# An antibody Fv against an Ada metal-binding domain

An asparagine near the start of a short helix marks this site on an Ada DNA repair metal-binding domain-containing protein from the bacterial candidate phyla. Nearby lie loops bearing phenylalanines and arginines. Nothing here has been assayed: all structures and effects on binding are model predictions.

Target: MAINVNSRFGFRFLGDLKNKIYHDLYNEKHDCRVNQIITSGNGVRFEPDNEQQAEKEGFSKCSNCLK

Starting Fv: VH: EVQLVESGGGLVQPGGSLRLSCAASGFTVRTYAVHWVRQAPGKGLEWVAYIHSQLRAKYYADSVKGRFTISADTSKNTAYLQMNSLRAEDTAVYYCARDSVDEETDTIYFAYWGQGTLVTVSS VL: DIQMTQSPSSLSASVGDRVTITCRASQSISDYLAWYQQKPGKAPKLLIYSASTLQSGVPSRFSGSRSGTDFTLTISSLQPEDFATYYCQQFGNSYPFTFGQGTKVEIK

In silico complex, binder last:
């Protein structure tokens, strides 16, 4: 398993507004397709930057990076 | 139709400052990351910094961290590189480039580059 | 940081020659590698992305391949307009997105 311990964005959890799922950028997988999320304008971050906040905002866990 | 145009290069003494601009058209700097890449005379390409305005993300190469500041003004669709405490080794052509993504493989590449602006740091 | 070791640093070739340029990544980068051509006084021009995918408008004599962390750019039959400097760039899992040192292809 490839683990990205240093997020390239300086935050951990990335929301995808189109699919209403969120990703853990510290455990980013190729199948998460993060690059498309950020280039489409669908990427959002959470404040605070944690799973609880993402789920409070209506995002569900990505099955690839957040089991 | 995607275009990037750099400006603001010139001659400056060591310890001086310059601000470079990267004016974009055909896309918004709010949703695409803009990168700066430099090339010293007769040398290779070196990645310098990027900004993604929507995600409020910035990153700097170690060689410029603490001296350079990247920013963007989305109302002018322009990214900036503020270069302070300039050194002779900062002499280079500075390019800006935009992220591109391949939808099938989710891979990043740089298909769009500006023509560059020359910064010369010399006594 | 991921280091890209590009070789050779320069080569001399004749029109019609087959030219091979390699980049080796210091760690796995999957297929996240692009190749660029640069002529004096000009910005780099994208040739290949995703290790082996040819950019639109680039002649089919250019090809890219990957074996593990070794990446190869091949020009099957060198043309006069191909005399330039070539760079690889990796887009792995973190910044910086580093380049190889470059390969200058010159007329023999």
């Amino acid at each position: 398993m490839a683990i990205n311990v240093n997020s390239r964005f300086g935050f951990r959890f990335l929301g995808d507004l189109k699919n209403k799922i969120y990703h853990d950028l510290y455990n980013e997988k190729h199948d998460c397709r993060v690059n498309q999320i950020i280039t489409s304008g669908n990427g959002v971050r959470f404040e605070p930057d944690n799973e609880q906040q993402a789920e409070k905002e209506g995002f569900s866990k990505c099955s690839n990076c957040l089991k | 139709e995607v275009q990037l145009v750099e400006s603001g290069g010139g001659l400056v003494q060591p310890g001086g400052s310059l601000r470079l601009s990267c004016a974009a058209s055909g896309f918004t700097v709010r949703t695409y990351a803009v990168h700066w890449v430099r090339q010293a005379p007769g040398k290779g390409l070196e990645w310098v910094a990027y900004i993604h305005s929507q995600l409020r993300a910035k990153y700097y190469a170690d060689s410029v961290k603490g001296r350079f500041t990247i920013s963007a003004d989305t109302s002018k669709n322009t990214a900036y590189l503020q270069m302070n405490s300039l050194r002779a080794e900062d002499t280079a052509v500075y390019y800006c480039a935009r992220d591109s993504v391949d939808e099938e493989t989710d891979t990043i590449y740089f298909a769009y580059w500006g023509q560059g602006t020359l910064v010369t740091v010399s006594s | 940081d991921i280091q890209m070791t590009q070789s050779p640093s320069s080569l001399s070739a004749s029109v019609g020659d087959r030219v091979t340029i390699t980049c080796r990544a210091s760690q796995s980068i999957s297929d996240y590698l692009a190749w660029y051509q640069q002529k004096p006084g000009k910005a780099p021009k994208l040739l290949i992305y995703s290790a082996s995918t040819l950019q639109s408008g680039v002649p089919s004599r250019f090809s890219g391949s990957r074996s593990g962390t070794d990446f190869t750019l091949t020009i099957s039959s060198l043309q006069p307009e191909d005399f330039a400097t070539y760079y690889c760039q990796q887009f792995g899992n973190s910044y910086p997105f580093t380049f190889g040192q470059g390969t200058k292809v010159e007329i023999k």

Numbering is sequential along each chain. Antibody residues carry VH or VL, and all others belong to the target. Each mutant is compared with its parent, the best design so far.

## The heavy-chain loops

The first mutant changes VH Arg56 to Tyr and VH Val101 to His. Per the model, binding moves sharply downward. In the parent, VH Arg56 in CDR-H2 makes a backbone hydrogen bond to Arg45 despite their like charges, and VH Val101 in CDR-H3 rests against Asn35, Gln36 and Thr39. Histidine may crowd that helix, but the mutant has no reliable pose to confirm it.

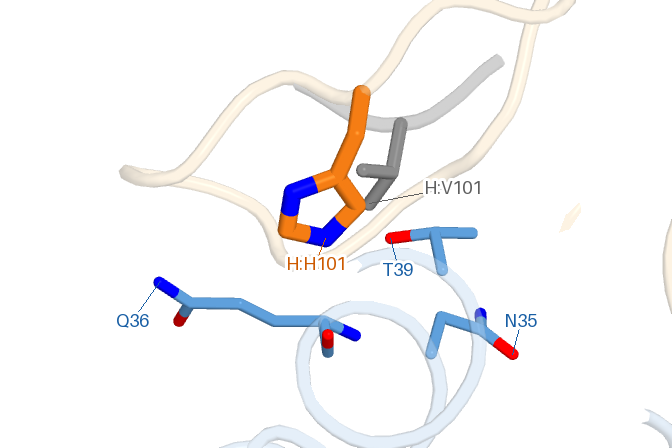
VH Val101 to His beside Asn35, Gln36 and Thr39, with the old side chain gray, the new orange and target residues blue. Throughout, dashed lines are the polar contacts of just the one model drawn; the text goes by what most predictions agree on, which may be fewer bonds.

With VH Ala57 to Tyr and VH Thr107 to Asn, we would expect stronger binding than the parent's. The alanine reaches only Phe9, whereas tyrosine also meets Phe11, plausibly burying more aromatic surface. VH Asn107 merely grazes His30, and VH Val101 loses contact with Thr39. Both substitutions pass into the new parent.

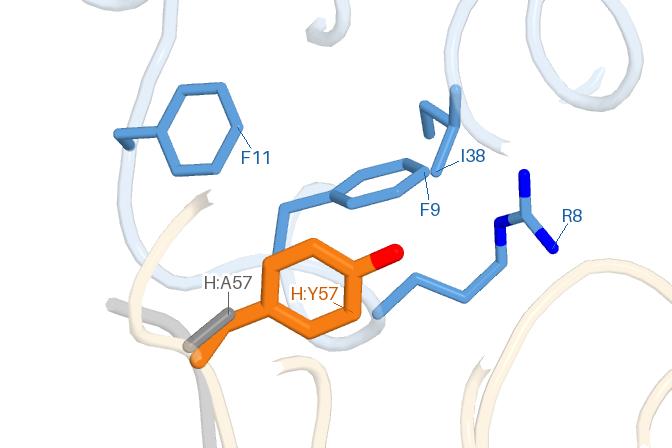
VH Ala57 to Tyr near Arg8, Phe9, Phe11 and Ile38.

Checked in silico, VH Leu55 to Arg with VL Asn93 to Gly looks like a major downgrade. The leucine nestles among Phe11, Ile38, Gly43 and Val44, while the CDR-L3 asparagine touches Ile3. No convincing complex emerges, perhaps because a positive charge suits this hydrophobic hollow poorly.

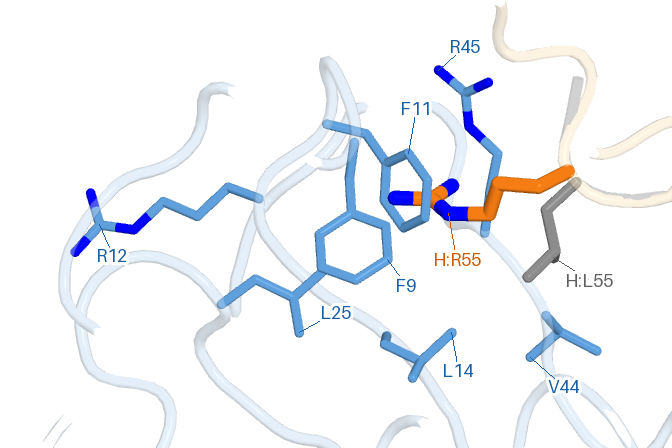
VH Leu55 to Arg near Phe11, Val44 and Arg45, overlaid on the parent's pose.

## The helix and the Arg8 loop

For VH Arg56 to Thr with VH Asp106 to Phe, predicted affinity falls steeply. The CDR-H3 aspartate hydrogen-bonds to the backbone of Val34, Asn35 and Gln36, as a carboxylate capping a helix would. Phenylalanine's ring cannot do this, which may outweigh relieving the repulsion from Arg45. The mutant's placement is uncertain.

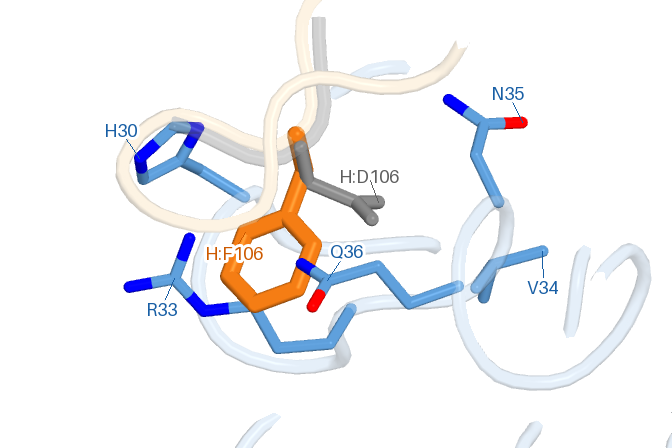
VH Asp106 to Phe near Val34, Asn35 and Gln36, overlaid on the parent's pose.

Following VH Asp106 to Gln and VL Tyr95 to Trp, the target is expected to be bound far worse. Glutamine is longer than aspartate and uncharged, and tryptophan enlarges a CDR-L3 ring that lies against Arg8. With no dependable pose, either could be responsible.

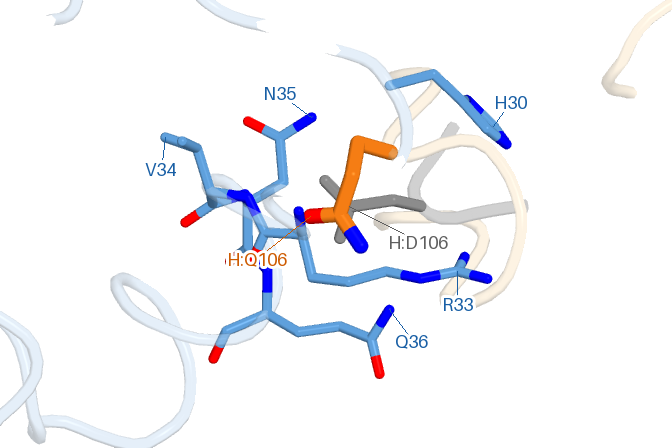
VH Asp106 to Gln near Val34, Asn35 and Gln36, overlaid on the parent's pose.

Modelled binding moves far downward after VH Glu103 to Leu and VL Tyr95 to Asn. The leucine keeps the backbone bond to Gln36, packs against it and adds a backbone bond to Arg33. VL Asn95, however, leaves Arg8, and the pose shifts. Losing the ring against arginine is a plausible cost.

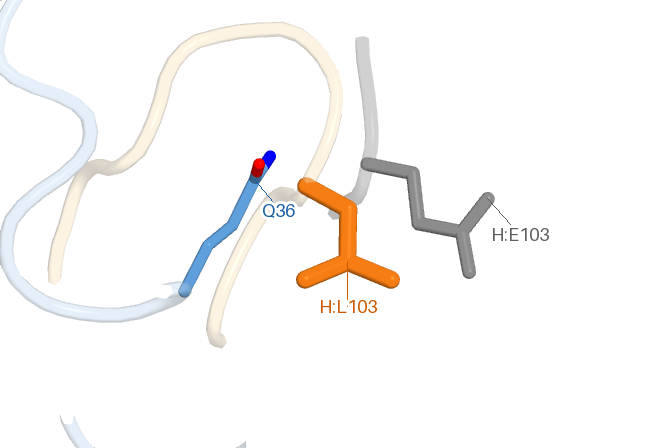
VH Glu103 to Leu beside Gln36.

For VH Tyr50 to Arg with VL Ser94 to Asn, we would expect much weaker binding. The CDR-H2 tyrosine hydrogen-bonds to the Arg8 backbone, while the serine only brushes Val5, Ser7 and Arg8. The prediction yields no trustworthy arrangement, and placing another arginine near Arg8 may contribute.

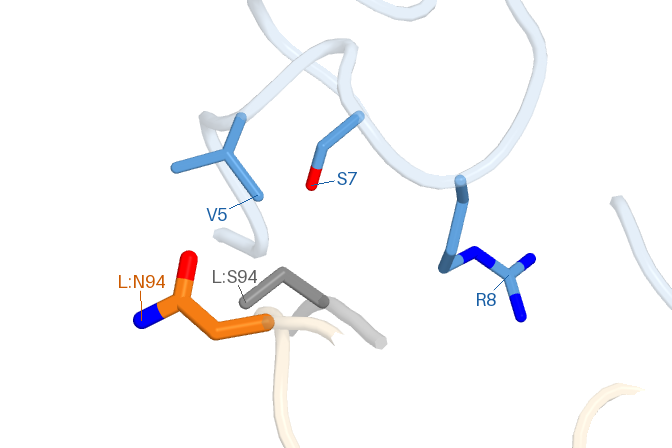
VL Ser94 to Asn near Val5, Ser7 and Arg8, overlaid on the parent's pose.

## The light-chain edge and the helix

In silico, VL Tyr32 to Leu with VL Ser94 to Lys looks like a large downgrade. The CDR-L1 tyrosine touches Ile3 and hydrogen-bonds to His30, and neither new residue holds a steady contact. Leucine lacks the hydroxyl, and lysine may be unwelcome near Arg8.

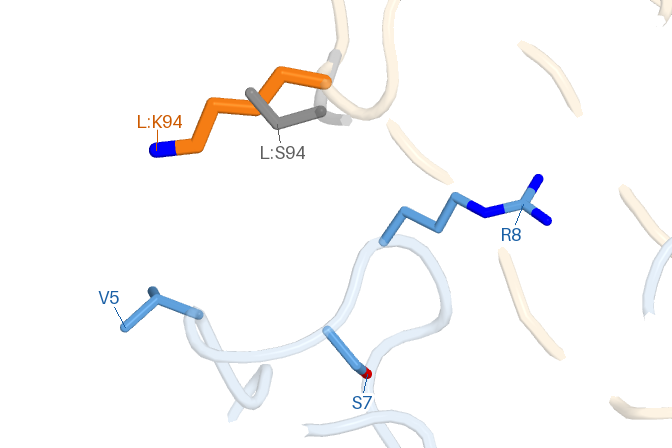
VL Ser94 to Lys near Val5, Ser7 and Arg8.

With VH Asp106 to Tyr and VL Tyr95 to Trp, computed affinity falls heavily. No credible pose results. Tyrosine can hydrogen-bond, but its hydroxyl probably lies too far out to replace the aspartate at the helix, and the tryptophan is again a possible cause.

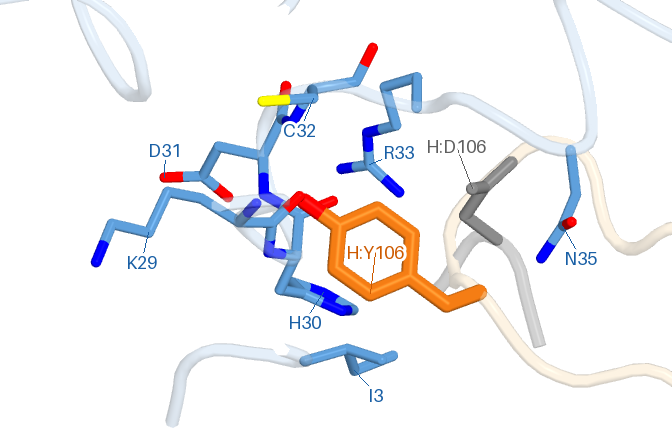
VH Asp106 to Tyr near His30, Arg33 and Asn35, overlaid on the parent's pose.

Following VH Tyr50 to Phe and VH Asp106 to Glu, the target is predicted to be bound much worse. These conservative substitutions remove the hydroxyl that reaches the Arg8 backbone and lengthen the acid by a methylene. The complex is unresolved, suggesting that at least one position needs precise geometry.

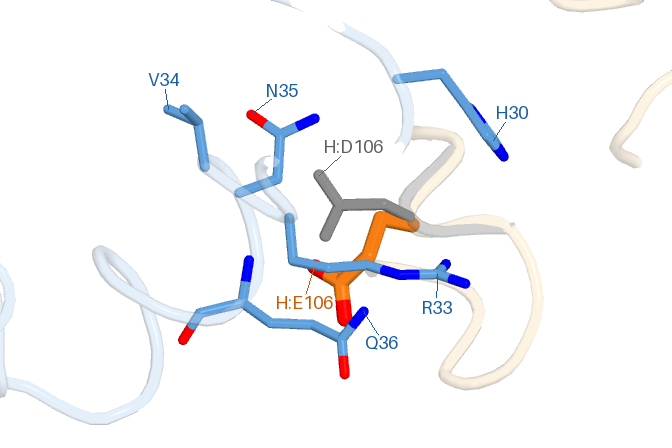
VH Asp106 to Glu near Val34, Asn35 and Gln36, overlaid on the parent's pose.

## Around Arg8 and Phe9

Per the model, binding moves upward after VH Tyr59 to Phe and VL Asn93 to Leu. The CDR-H2 tyrosine only skims Ser7, whereas phenylalanine packs against Arg8 and Phe9. VL Leu93 exchanges the Ile3 contact for a light touch on Ser7 and Arg8. A less polar surface may seat this loop better, though the two effects cannot be separated. This mutant becomes the parent.

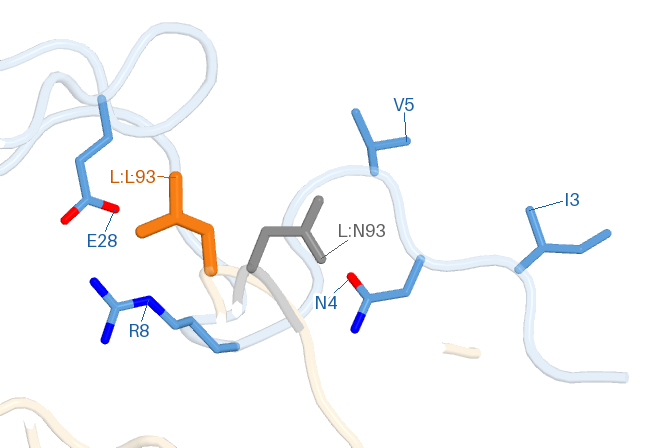
VL Asn93 to Leu near Ile3, Val5 and Arg8.

For VH Asp106 to Glu with VL Leu93 to Asn, we would expect far weaker binding. Glutamate still bonds to the Asn35 and Gln36 backbone, but loses the bonds to Val34 and the Gln36 side chain. VL Asn93 barely reaches Arg8, from which VH Tyr50 and VH Phe59 both disengage. Contacts gained with His30, Gln36 and Gly43 apparently do not compensate.

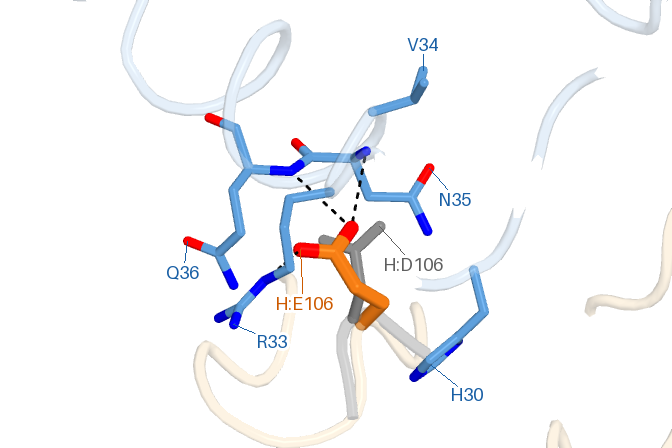
VH Asp106 to Glu beside Val34, Asn35 and Gln36.

Computationally, VH Arg56 to Ile with VL Leu93 to Asn looks like a severe downgrade. Isoleucine keeps the backbone bond to Arg45 without the repulsion, yet VH Tyr50 loses Arg8, and VH Phe59 loses both Arg8 and Phe9. Since both reversions to VL Asn93 loosen this region, the leucine may support it indirectly.

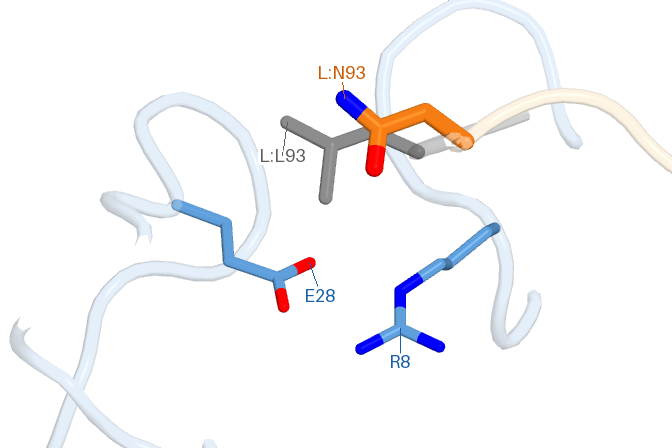
VL Leu93 to Asn near Arg8 and Glu28.

With VH Tyr57 to Arg and VH Ile108 to Tyr, predicted affinity falls sharply. The first substitution puts a charge where a ring covers Phe9 and Phe11, and the second adds bulk against Asn35. Either could explain the lack of a settled pose.

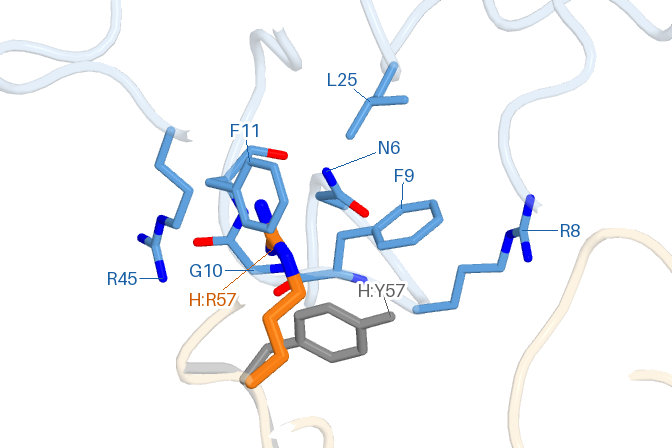
VH Tyr57 to Arg near Phe9, Phe11 and Arg45, overlaid on the parent's pose.

Following VH Tyr57 to Ala and VL Tyr95 to Gly, the target should, by prediction, be bound far worse. Alanine retains Phe9 but not Phe11, and glycine gives up packing on Ser7 and Arg8. Contacts with Gln36, Gly41 and Arg45 also lapse, suggesting that these rings steady the wider interface.

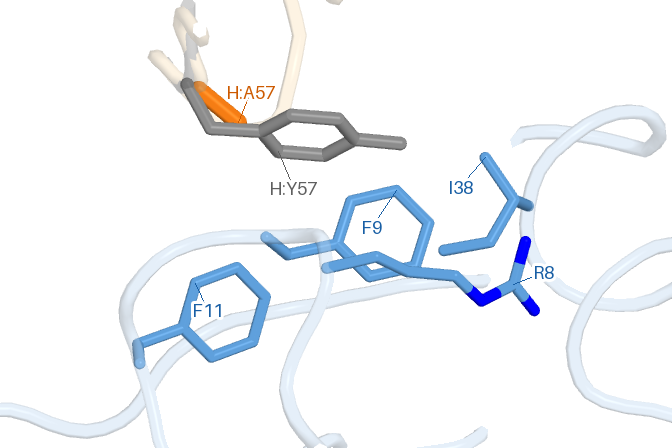
VH Tyr57 to Ala near Arg8, Phe9, Phe11 and Ile38.

Modelled binding moves steeply downward after VH Tyr50 to Glu and VH Phe59 to Met. Glutamate loses the bond to Arg8 and finds no stable partner despite its opposite charge. Methionine leaves Phe9 and only grazes Arg8. New hydrogen bonds to Ile38 and Gly43 elsewhere seem insufficient to replace the rings.

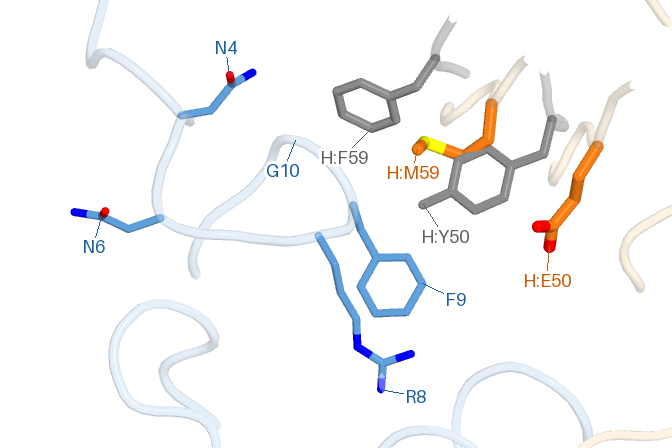
VH Phe59 to Met and VH Tyr50 to Glu near Asn6, Arg8 and Phe9.

## The complete interface

The best design carries VH Tyr57, VH Phe59, VH Asn107 and VL Leu93. Its interface is confidently modelled, and it is predicted to bind far better than the starting Fv.

Final Fv: VH: EVQLVESGGGLVQPGGSLRLSCAASGFTVRTYAVHWVRQAPGKGLEWVAYIHSQLRYKFYADSVKGRFTISADTSKNTAYLQMNSLRAEDTAVYYCARDSVDEETDNIYFAYWGQGTLVTVSS VL: DIQMTQSPSSLSASVGDRVTITCRASQSISDYLAWYQQKPGKAPKLLIYSASTLQSGVPSRFSGSRSGTDFTLTISSLQPEDFATYYCQQFGLSYPFTFGQGTKVEIK

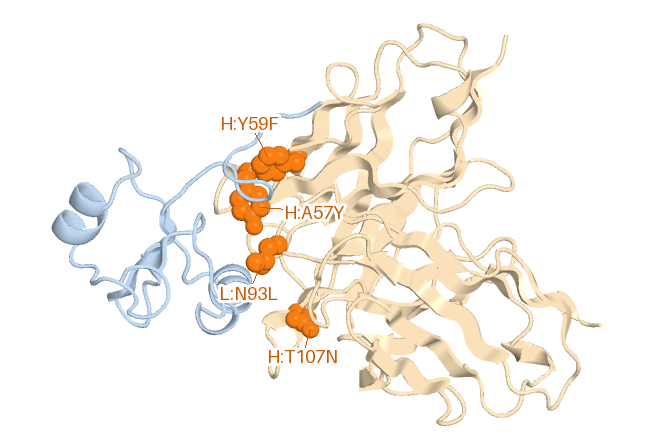
The final complex, with the target pale blue, the Fv pale orange and side chains that differ from the start as orange spheres.

Because every mutant carries paired substitutions, preferences at single positions remain inferences. The predictions favor aromatic cover for the loop from Ser7 to Phe11: VH Tyr57 on the phenylalanines, VH Phe59 on Arg8 and Phe9, and VL Tyr95 on Ser7 and Arg8, with VL Leu93 alongside. They favor tyrosine hydroxyls at VH 50 for the Arg8 backbone and at VL 32 for His30, and leucine at VH 55 for the hollow around Ile38. At the Asn35 helix, they favor the short carboxylate of VH Asp106, flanked by aliphatic VH Val101 and VH Ile108.

They weigh against lengthening or neutralizing that aspartate, removing the rings, and adding positive charge near Arg8 or the hydrophobic patch. VH Arg56 can stay despite neighboring Arg45, since no mutant replacing it is predicted to bind better.